A lone histidine, set in a short helix beside a cluster of aromatic rings, marks this site on the FKBP-type PPIase domain of trigger factor from Mycoplasma's relative Mesomycoplasma hyopneumoniae.

Target sequence: GDVINFNFKGFIDDEPFDGGEGENFDLRIGSNSFIAGFEEQLVGLEIKKEADIYVTFPENYQVHTYANKKARFRVKINKIKENQPA

Starting antibody Fv: VH: EVQLVQSGAEVKKPGESLKISCKGSGYSTRLLEIGWVRQMPGKGLEWMGMIDMSKSKAYYSEKFKVQVTISADKSISTAYLQWSSLKASDTAMYYCARVPGWLTPGKFYWGQGTLVTVSS VL: DIVMTQTPLSLSVTPGQPASISCRSSQSLLDLEGKIELHWYLQKPGQSPQLLIYEASNRASGVPDRFSGSGSGTDFTLKISRVEAEDVGVYYCMQFVQGLPTFGQGTKVEIK

Predicted complex (target, then binder):
Amino acid sequence: GDVINFNFKGFIDDEPFDGGEGENFDLRIGSNSFIAGFEEQLVGLEIKKEADIYVTFPENYQVHTYANKKARFRVKINKIKENQPA
Amino acid sequence: EVQLVQSGAEVKKPGESLKISCKGSGYSTRLLEIGWVRQMPGKGLEWMGMIDMSKSKAYYSEKFKVQVTISADKSISTAYLQWSSLKASDTAMYYCARVPGWLTPGKFYWGQGTLVTVSS
Amino acid sequence: DIVMTQTPLSLSVTPGQPASISCRSSQSLLDLEGKIELHWYLQKPGQSPQLLIYEASNRASGVPDRFSGSGSGTDFTLKISRVEAEDVGVYYCMQFVQGLPTFGQGTKVEIK
């Protein structure tokens, strides 16, 4: 799948949380590395425009701080790296 | 990137108290969860417990539950590991580690370690 | 607690030869999202642990392709296709399904 390069900053209860942000992060679409719903919302966004993504962490998520929390991620896609044929 | 800086090495006698620290630095206003790992001389790594920094709520391995206290001061992004009365068997390297960020599975962020030596 | 059992506990390898380390968990390491929460760490002499493999089979950034992980359920394997001098250290499997993580006992890899 395509690789999306983006910046993000996450909030729980309107407060930024550690581990919830990054710049120039590469995410391969279809990798299943991330919480359900994040990839789908990301691929629908306009490049170089800020947008908000909303996810809810599972109740039994491994990090208690995230568990059962609704998070808002402010994201901005920098570029999309298309999957190149061999 | 998250960086964890631990307090310096300690040389103590049995019966003395000790509190060692782990200070997070980086971008965020809070650290998610910080854990403590013991490594006795020549031995493996063992998780002692973890603290949710936002709620200041600690979770312990059964082995360590009554041996140590894990606490935090979130205003300075610092977690603590504390003994009320050290024993010679507490001689070990102690690491702090922050849980993975949600986009970096498995990647804990480790402090440099604090060597604690307890001898008469 | 989920008990993690590694074999062998030590391994002496001629440079350039393969090495294989086994890890068994006392229960499934599959989380609610279908991800395998088994990770491999290397602790080189005098250093903090460093991540090699996450979610059983994915190499962490910067980890050479001579390292590979496999397995599912309760049985996992780390393989080094050609051991090099810089691979010396103690290898740990670690679970982080929920609650506290737990390590295996460690496997010390030496060059002979």
């Amino acid at each position: 799948g395509d690789v999306i390069n983006f910046n993000f900053k996450g909030f729980i209860d309107d407060e930024p949380f550690d581990g919830g942000e990054g710049e120039n992060f590469d995410l391969r679409i279809g990798s299943n590395s991330f919480i359900a719903g994040f990839e789908e919302q990301l691929v629908g966004l306009e490049i170089k425009k800020e947008a908000d993504i909303y996810v809810t962490f599972p109740e039994n998520y491994q990090v208690h701080t995230y568990a059962n929390k609704k998070a808002r991620f402010r994201v901005k896609i920098n570029k999309i790296k298309e999957n190149q044929p061999a | 990137e998250v960086q964890l800086v631990q307090s310096g090495a300690e040389v103590k006698k049995p019966g003395e108290s000790l509190k060692i620290s782990c200070k997070g630095s980086g971008y965020s206003t809070r650290l998610l969860e910080i854990g403590w790992v013991r490594q006795m001389p020549g031995k493996g790594l063992e998780w002692m417990g973890m603290i949710d920094m936002s709620k200041s709520k600690a979770y312990y391995s059964e082995k360590f539950k009554v041996q140590v206290t894990i606490s935090a001061d979130k205003s300075i992004s610092t977690a603590y590991l504390q003994w009320s009365s050290l024993k010679a068997s507490d001689t070990a390297m102690y690491y702090c580690a922050r849980v993975p960020g949600w986009l970096t599975p498995g990647k804990f962020y480790w402090g440099q370690g604090t060597l604690v030596t307890v001898s008469s | 607690d989920i008990v993690m059992t590694q074999t062998p506990l030590s391994l002496s390898v001629t440079p350039g030869q393969p090495a294989s380390i086994s890890c068994r968990s006392s229960q499934s390491l599959l989380d609610l999202e279908g991800k395998i929460e088994l990770h491999w760490y290397l602790q080189k002499p005098g250093q903090s642990p460093q991540l090699l493999i996450y979610e059983a089979s994915n190499r962490a950034s910067g980890v050479p392709d001579r390292f590979s992980g496999s397995g599912s359920g309760t049985d996992f394997t780390l393989k080094i296709s050609r051991v090099e001098a810089e691979d010396v250290g103690v290898y740990y499997c670690m679970q982080f399904v929920q609650g506290l993580p737990t390590f295996g006992q460690g496997t010390k890899v030496e060059i002979k």

Every structure and shift in binding comes from prediction, not measurement. Numbering is sequential along each chain. Antibody residues are marked heavy or light; unmarked residues belong to the target. Each design modifies the template, the best design so far.

## Design 1

Heavy L32Y with heavy L103R is expected to help, and the result becomes the template. In CDR-H3, heavy Arg103 gives up leucine's contact with Phe8 but still lies against Phe25 and Phe34, adding a hydrogen bond to the Ser33 backbone. Its long stem and polar tip may suit this mixed surface. Heavy Tyr32 only grazes Thr65.

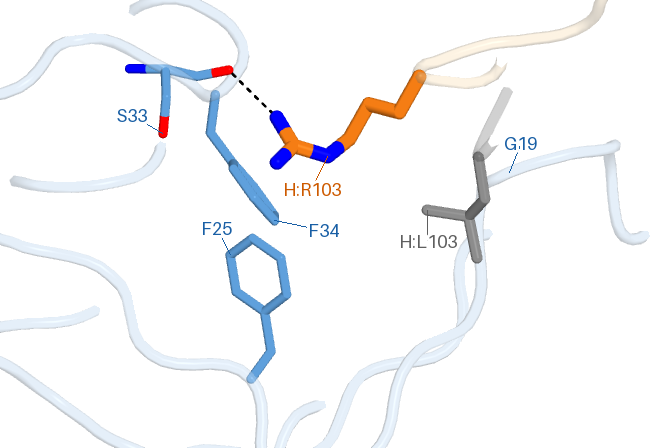
Heavy L103R near Phe25, Ser33 and Phe34, with the old side chain gray, the new orange and target residues blue. Here and below, any dashes link polar atoms that lie close in one sampled model; the text goes by what most predictions agree on, which may be fewer bonds.

## Design 2

Combining heavy E33D and R103L is expected to give a much weaker binder. In the template, heavy Glu33 of CDR-H1 hydrogen-bonds to backbone and side chain at both His64 and Thr65. Aspartate may be too short to do likewise, but no reliable complex emerges to show it.

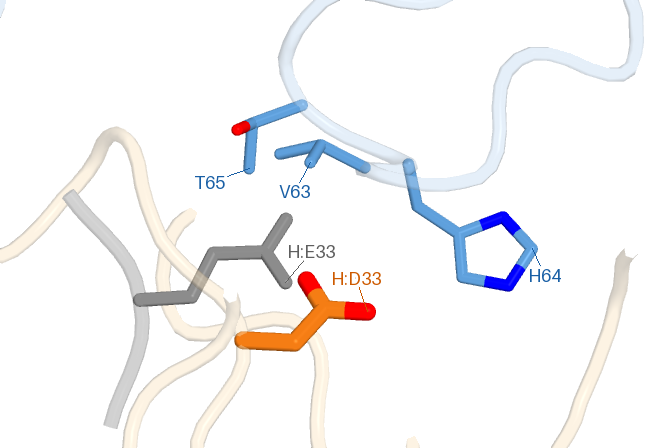
Heavy E33D beside Val63, His64 and Thr65.

## Design 3

Heavy V99Y and light G99L are expected to hurt badly. The original valine skims Val63, and the glycine skims Gln62 and His64. Bulkier replacements could crowd this stretch, although their placement is uncertain.

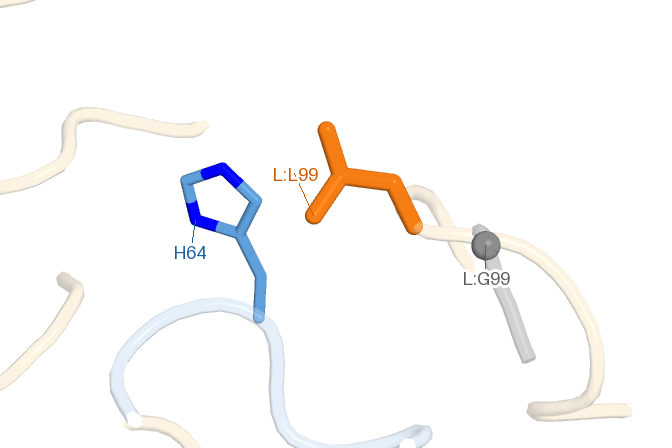
Light G99L beside His64.

## Design 4

With heavy T29S and E33L, the antibody is expected to be a far weaker binder. The structure is uncertain, but leucine's side chain cannot supply glutamate's hydrogen bonds. Serine could, in principle, keep threonine's bond to the Pro16 backbone.

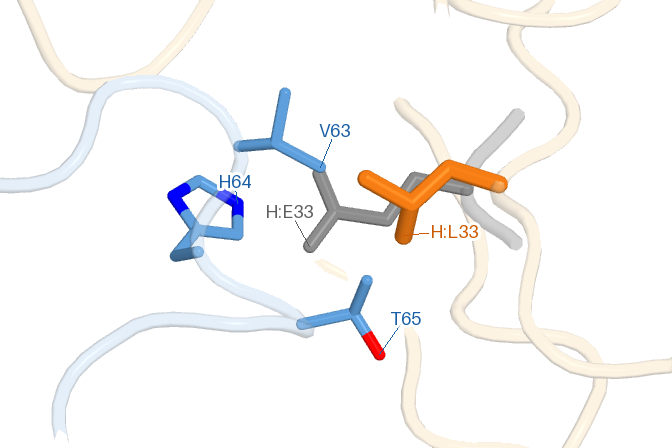
Heavy E33L beside Val63, His64 and Thr65.

## Design 5

Heavy Y59Q plus G101Y is expected to hurt greatly. One change removes a ring from His64; the other inserts one where glycine approaches Asp18 and Tyr66. Without a dependable structure, crowding is only a guess.

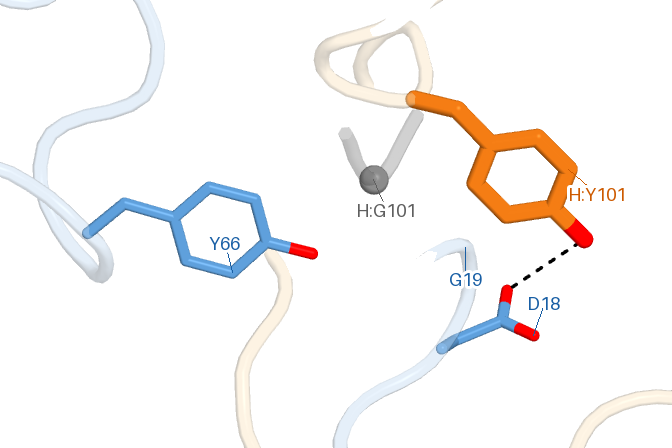
Heavy G101Y near Asp18, Gly19 and Tyr66.

## Design 6

Heavy R30T and E33D are expected to make a much weaker binder. Heavy Asp33 keeps the backbone bonds but loses the bond to the His64 side chain and the packing against Val63 and His64. Heavy Thr30 brushes Thr65 where arginine brushed Glu15. New hydrogen bonds elsewhere in CDR-H1 apparently fail to offset the shorter reach.

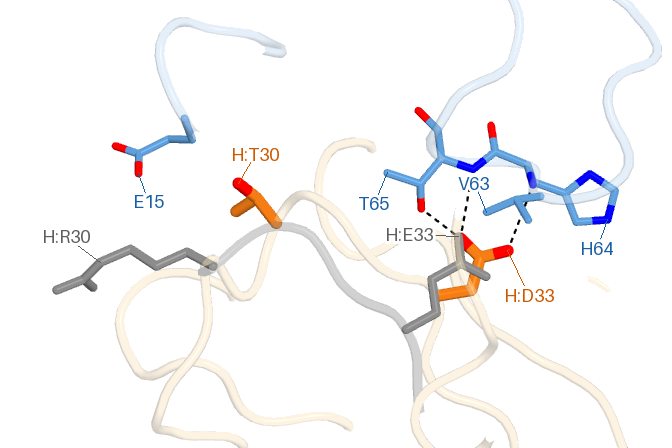
Heavy E33D and R30T with Glu15, Val63, His64 and Thr65.

## Design 7

Pairing heavy R30T with R103L is expected to hurt. Heavy Thr30 gains hydrogen bonds to Glu15, while heavy Leu103 trades Phe25 for Phe8 and cannot bond to Ser33. That polar link may be worth more than the gains.

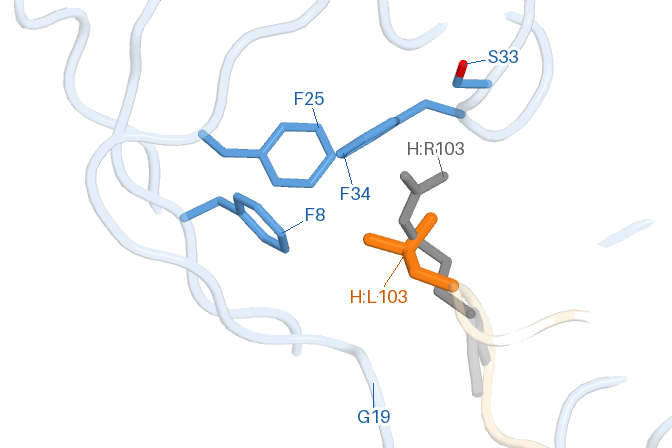
Heavy R103L among Phe8, Phe25, Ser33 and Phe34.

## Design 8

The design carrying heavy R103G and light E37Q is expected to be a weaker binder. Glycine forfeits arginine's contacts with Phe25, Ser33 and Phe34. Gln62 also loses its hydrogen bonds to light Glu37 and the light Phe96 backbone, so either change could be responsible.

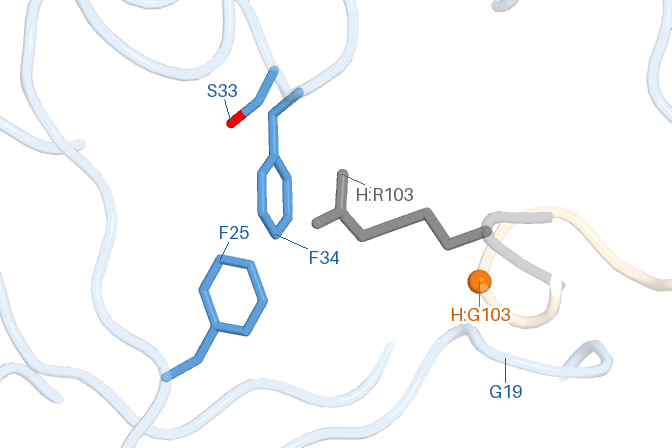
Heavy R103G near Phe25, Ser33 and Phe34.

## Design 9

Together, heavy Y59W and G101T are expected to hurt. Tryptophan keeps a ring against His64. Heavy Thr101 presses on Asp18 and Gly19, and neighboring heavy Trp102 loses its backbone bond to Asp18, suggesting that glycine lets the two backbones meet.

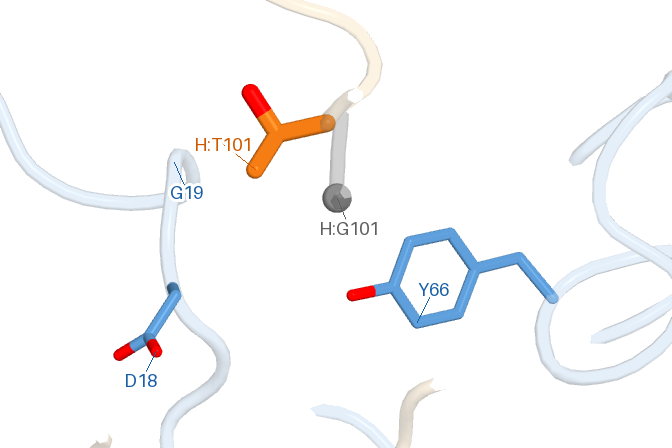
Heavy G101T near Asp18, Gly19 and Tyr66.

## Design 10

From heavy R30Q, S54K and R103K, a weaker binder is expected. Heavy Gln30 still grazes Glu15, heavy Lys54 gains a salt bridge to it, and heavy Lys103 reproduces arginine's contacts. These contacts do not explain the decline.

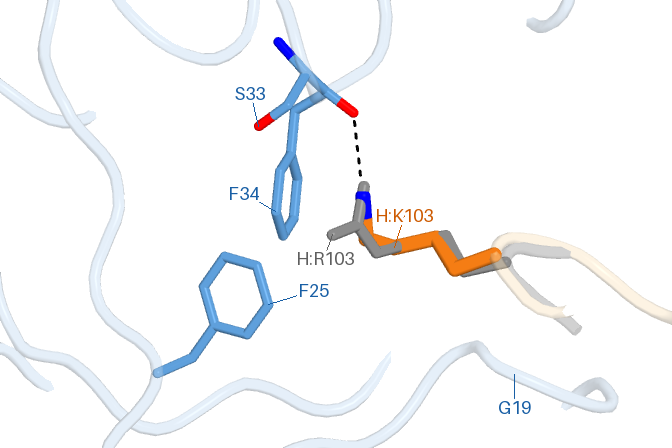
Heavy R103K near Phe25, Ser33 and Phe34.

## Design 11

Heavy E33Q with K55P is expected to hurt. Glutamine rests on His64 but makes none of glutamate's hydrogen bonds, suggesting that the carboxylate matters as well as length. Proline removes a positive charge near Lys69, though it may also constrain CDR-H2.

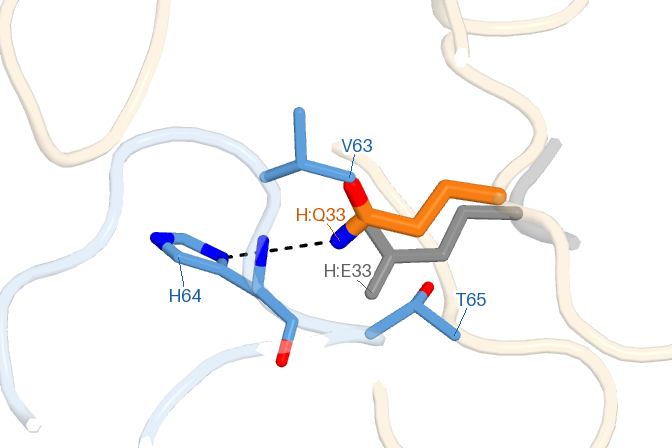
Heavy E33Q beside Val63, His64 and Thr65.

## Design 12

Heavy Y32F and light E37Q are expected to yield a weaker binder. Phenylalanine, like tyrosine, hardly reaches Thr65. Gln62 loses the same hydrogen bonds as in design 8, making the light-chain change the likelier cause.

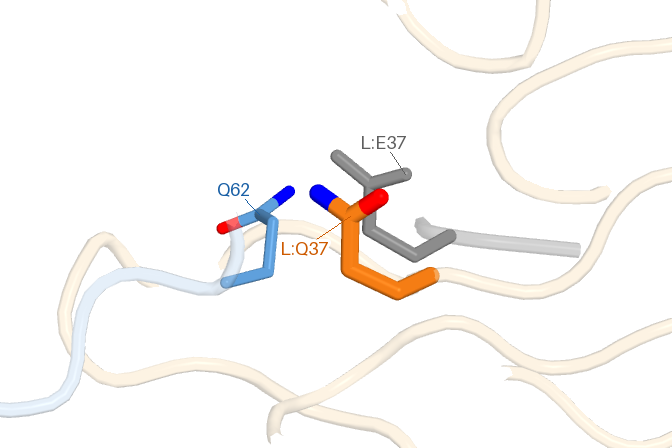
Light E37Q beside Gln62.

## Design 13

Introducing heavy R103G and G106E is expected to hurt. Heavy position 106 makes no lasting target contact before or after, so the cost probably lies in losing arginine's hold on Phe25, Ser33 and Phe34.

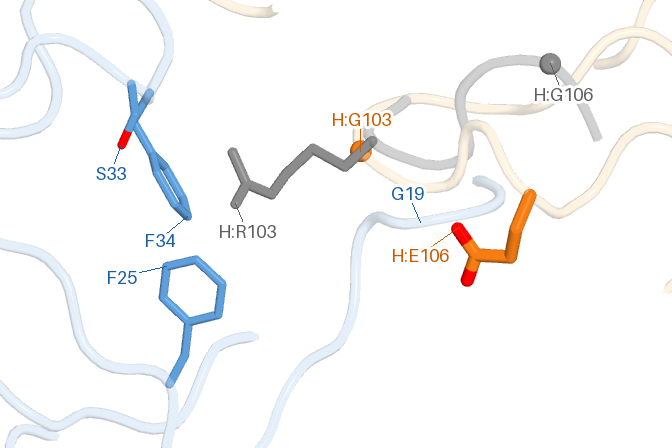
Heavy R103G and G106E with Phe25, Ser33 and Phe34.

## Design 14

After heavy T29S, R30T and Y32L, the antibody is expected to be a weaker binder. Heavy Ser29 keeps the Pro16 bond and adds one to Glu15, which heavy Thr30 merely brushes. The heavy Leu32 backbone bonds to Thr65, but heavy Glu33 loses a bond there, possibly a poor exchange.

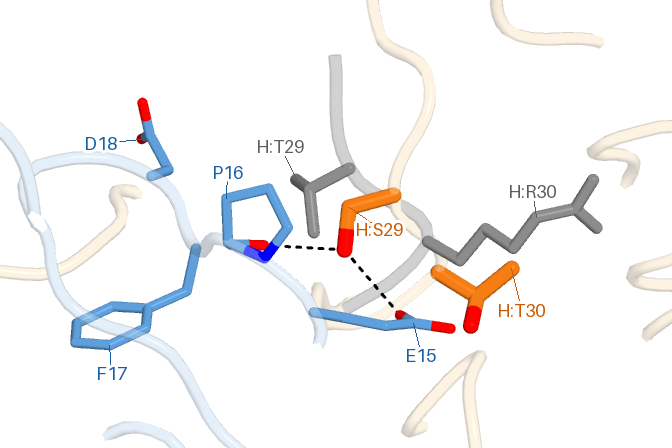
Heavy T29S and R30T along Glu15, Pro16, Phe17 and Asp18.

## Design 15

Heavy Y59K alongside light F96Y is expected to hurt. Lysine abandons tyrosine's packing on His64, and light Tyr96 loses phenylalanine's packing and backbone bond with Gln62. Heavy Glu33 also sheds contacts, so the original rings may help seat this stretch of the target.

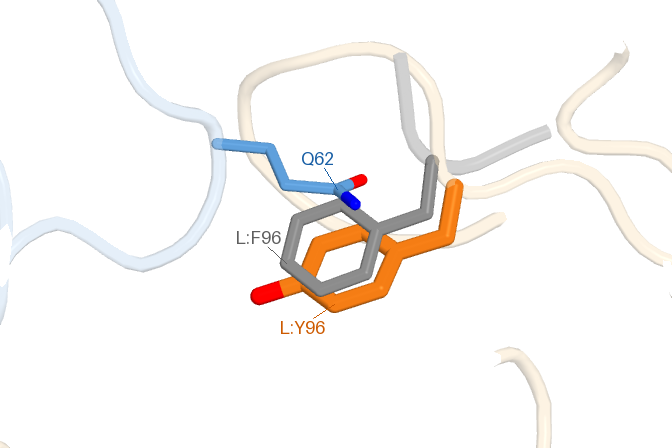
Light F96Y beside Gln62.

## Design 16

With light G34N and G99S, the design is expected to be a stronger binder and becomes the template. Neither glycine offered much contact. Now light Asn34 in CDR-L1 bonds to the Ser31 and Asn32 backbones, while light Ser99 in CDR-L3 fits against Gln62 and bonds to His64. Small polar groups seem to suit these gaps, although heavy Arg103 leaves Phe25 and light Phe96 loses its Gln62 bond.

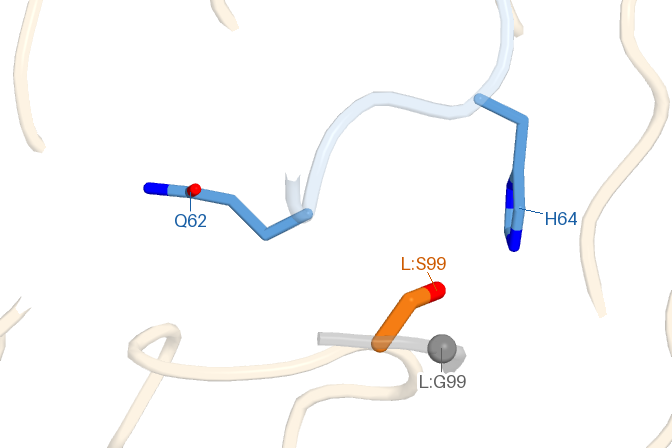
Light G99S beside Gln62 and His64.

## Design 17

Heavy E33T and light E33D are expected to hurt. Light Asp33 keeps its Tyr61 contacts and adds a bond to Gln62. Heavy Thr33, however, retains only a Thr65 bond from glutamate's network, and heavy Asp52 lets go of Thr65. The losses at the helix probably dominate.

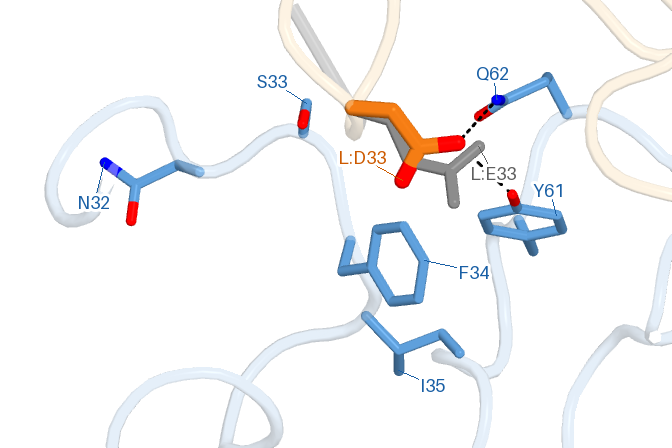
Light E33D near Phe34, Tyr61 and Gln62.

## Design 18

Heavy R30K, heavy G106E and light L32S are together expected to help, and all are kept. Heavy Lys30 replaces the template's salt bridge to Glu15 with packing and a bond from its own backbone. Light Ser32 eases off Pro58, perhaps allowing light Glu33 to move from Tyr61 onto Ser33 and Phe34. Heavy Glu106 makes no lasting contact. No single change can claim the gain.

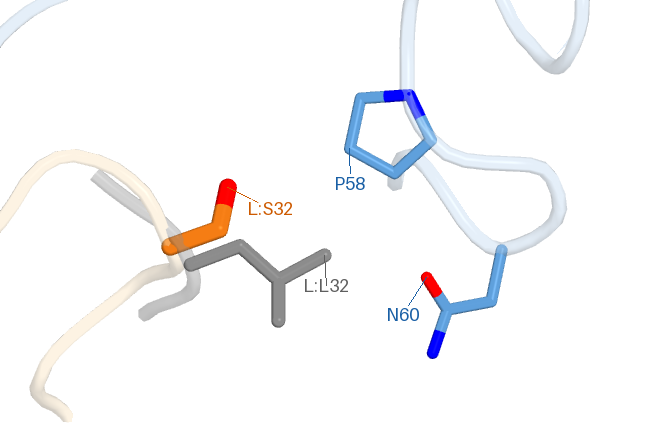
Light L32S near Pro58 and Asn60.

## What the target wants

Design 18 is the best overall and is expected to be a much stronger binder than the start. It carries heavy R30K, L32Y, L103R and G106E, with light L32S, G34N and G99S. Its interface is predicted with moderate confidence.

Final sequence: VH: EVQLVQSGAEVKKPGESLKISCKGSGYSTKLYEIGWVRQMPGKGLEWMGMIDMSKSKAYYSEKFKVQVTISADKSISTAYLQWSSLKASDTAMYYCARVPGWRTPEKFYWGQGTLVTVSS VL: DIVMTQTPLSLSVTPGQPASISCRSSQSLLDSENKIELHWYLQKPGQSPQLLIYEASNRASGVPDRFSGSGSGTDFTLKISRVEAEDVGVYYCMQFVQSLPTFGQGTKVEIK

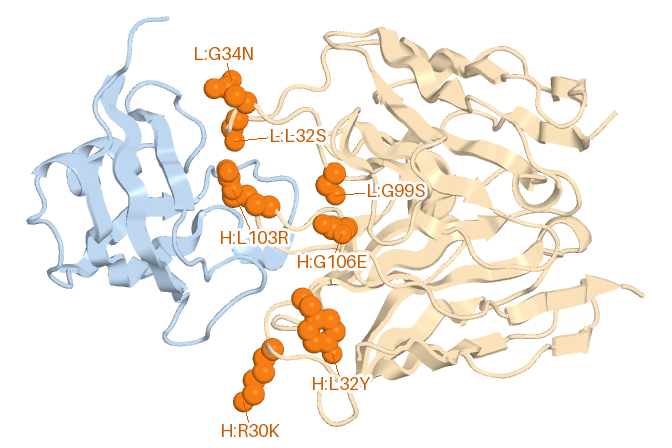
The final complex, with the target pale blue, the antibody pale orange and changed side chains as orange spheres.

The predictions favor glutamate at heavy 33, whose reach and carboxylate engage His64 and Thr65. Around it they favor heavy Tyr59 against His64, light Phe96 against Gln62 and Val63, and a small polar residue at light 99. Light Glu37 also seems worth keeping, and asparagine at light 34 suits the backbone of Ser31 and Asn32.

Heavy Trp102, never varied, sits among Phe17, Phe34, Ile35, Phe57, Tyr66 and Phe73, while heavy Arg98, also untested, pairs with Asp18. Flanking the tryptophan, the predictions favor glycine at heavy 101 and arginine at heavy 103, which reaches both Phe34 and the Ser33 backbone.

They disfavor shortening or neutralizing heavy Glu33, removing the long polar side chain at heavy 103, and adding bulk at heavy 99, heavy 101 or, beyond serine, light 99. Because every design combines changes, each preference remains an inference.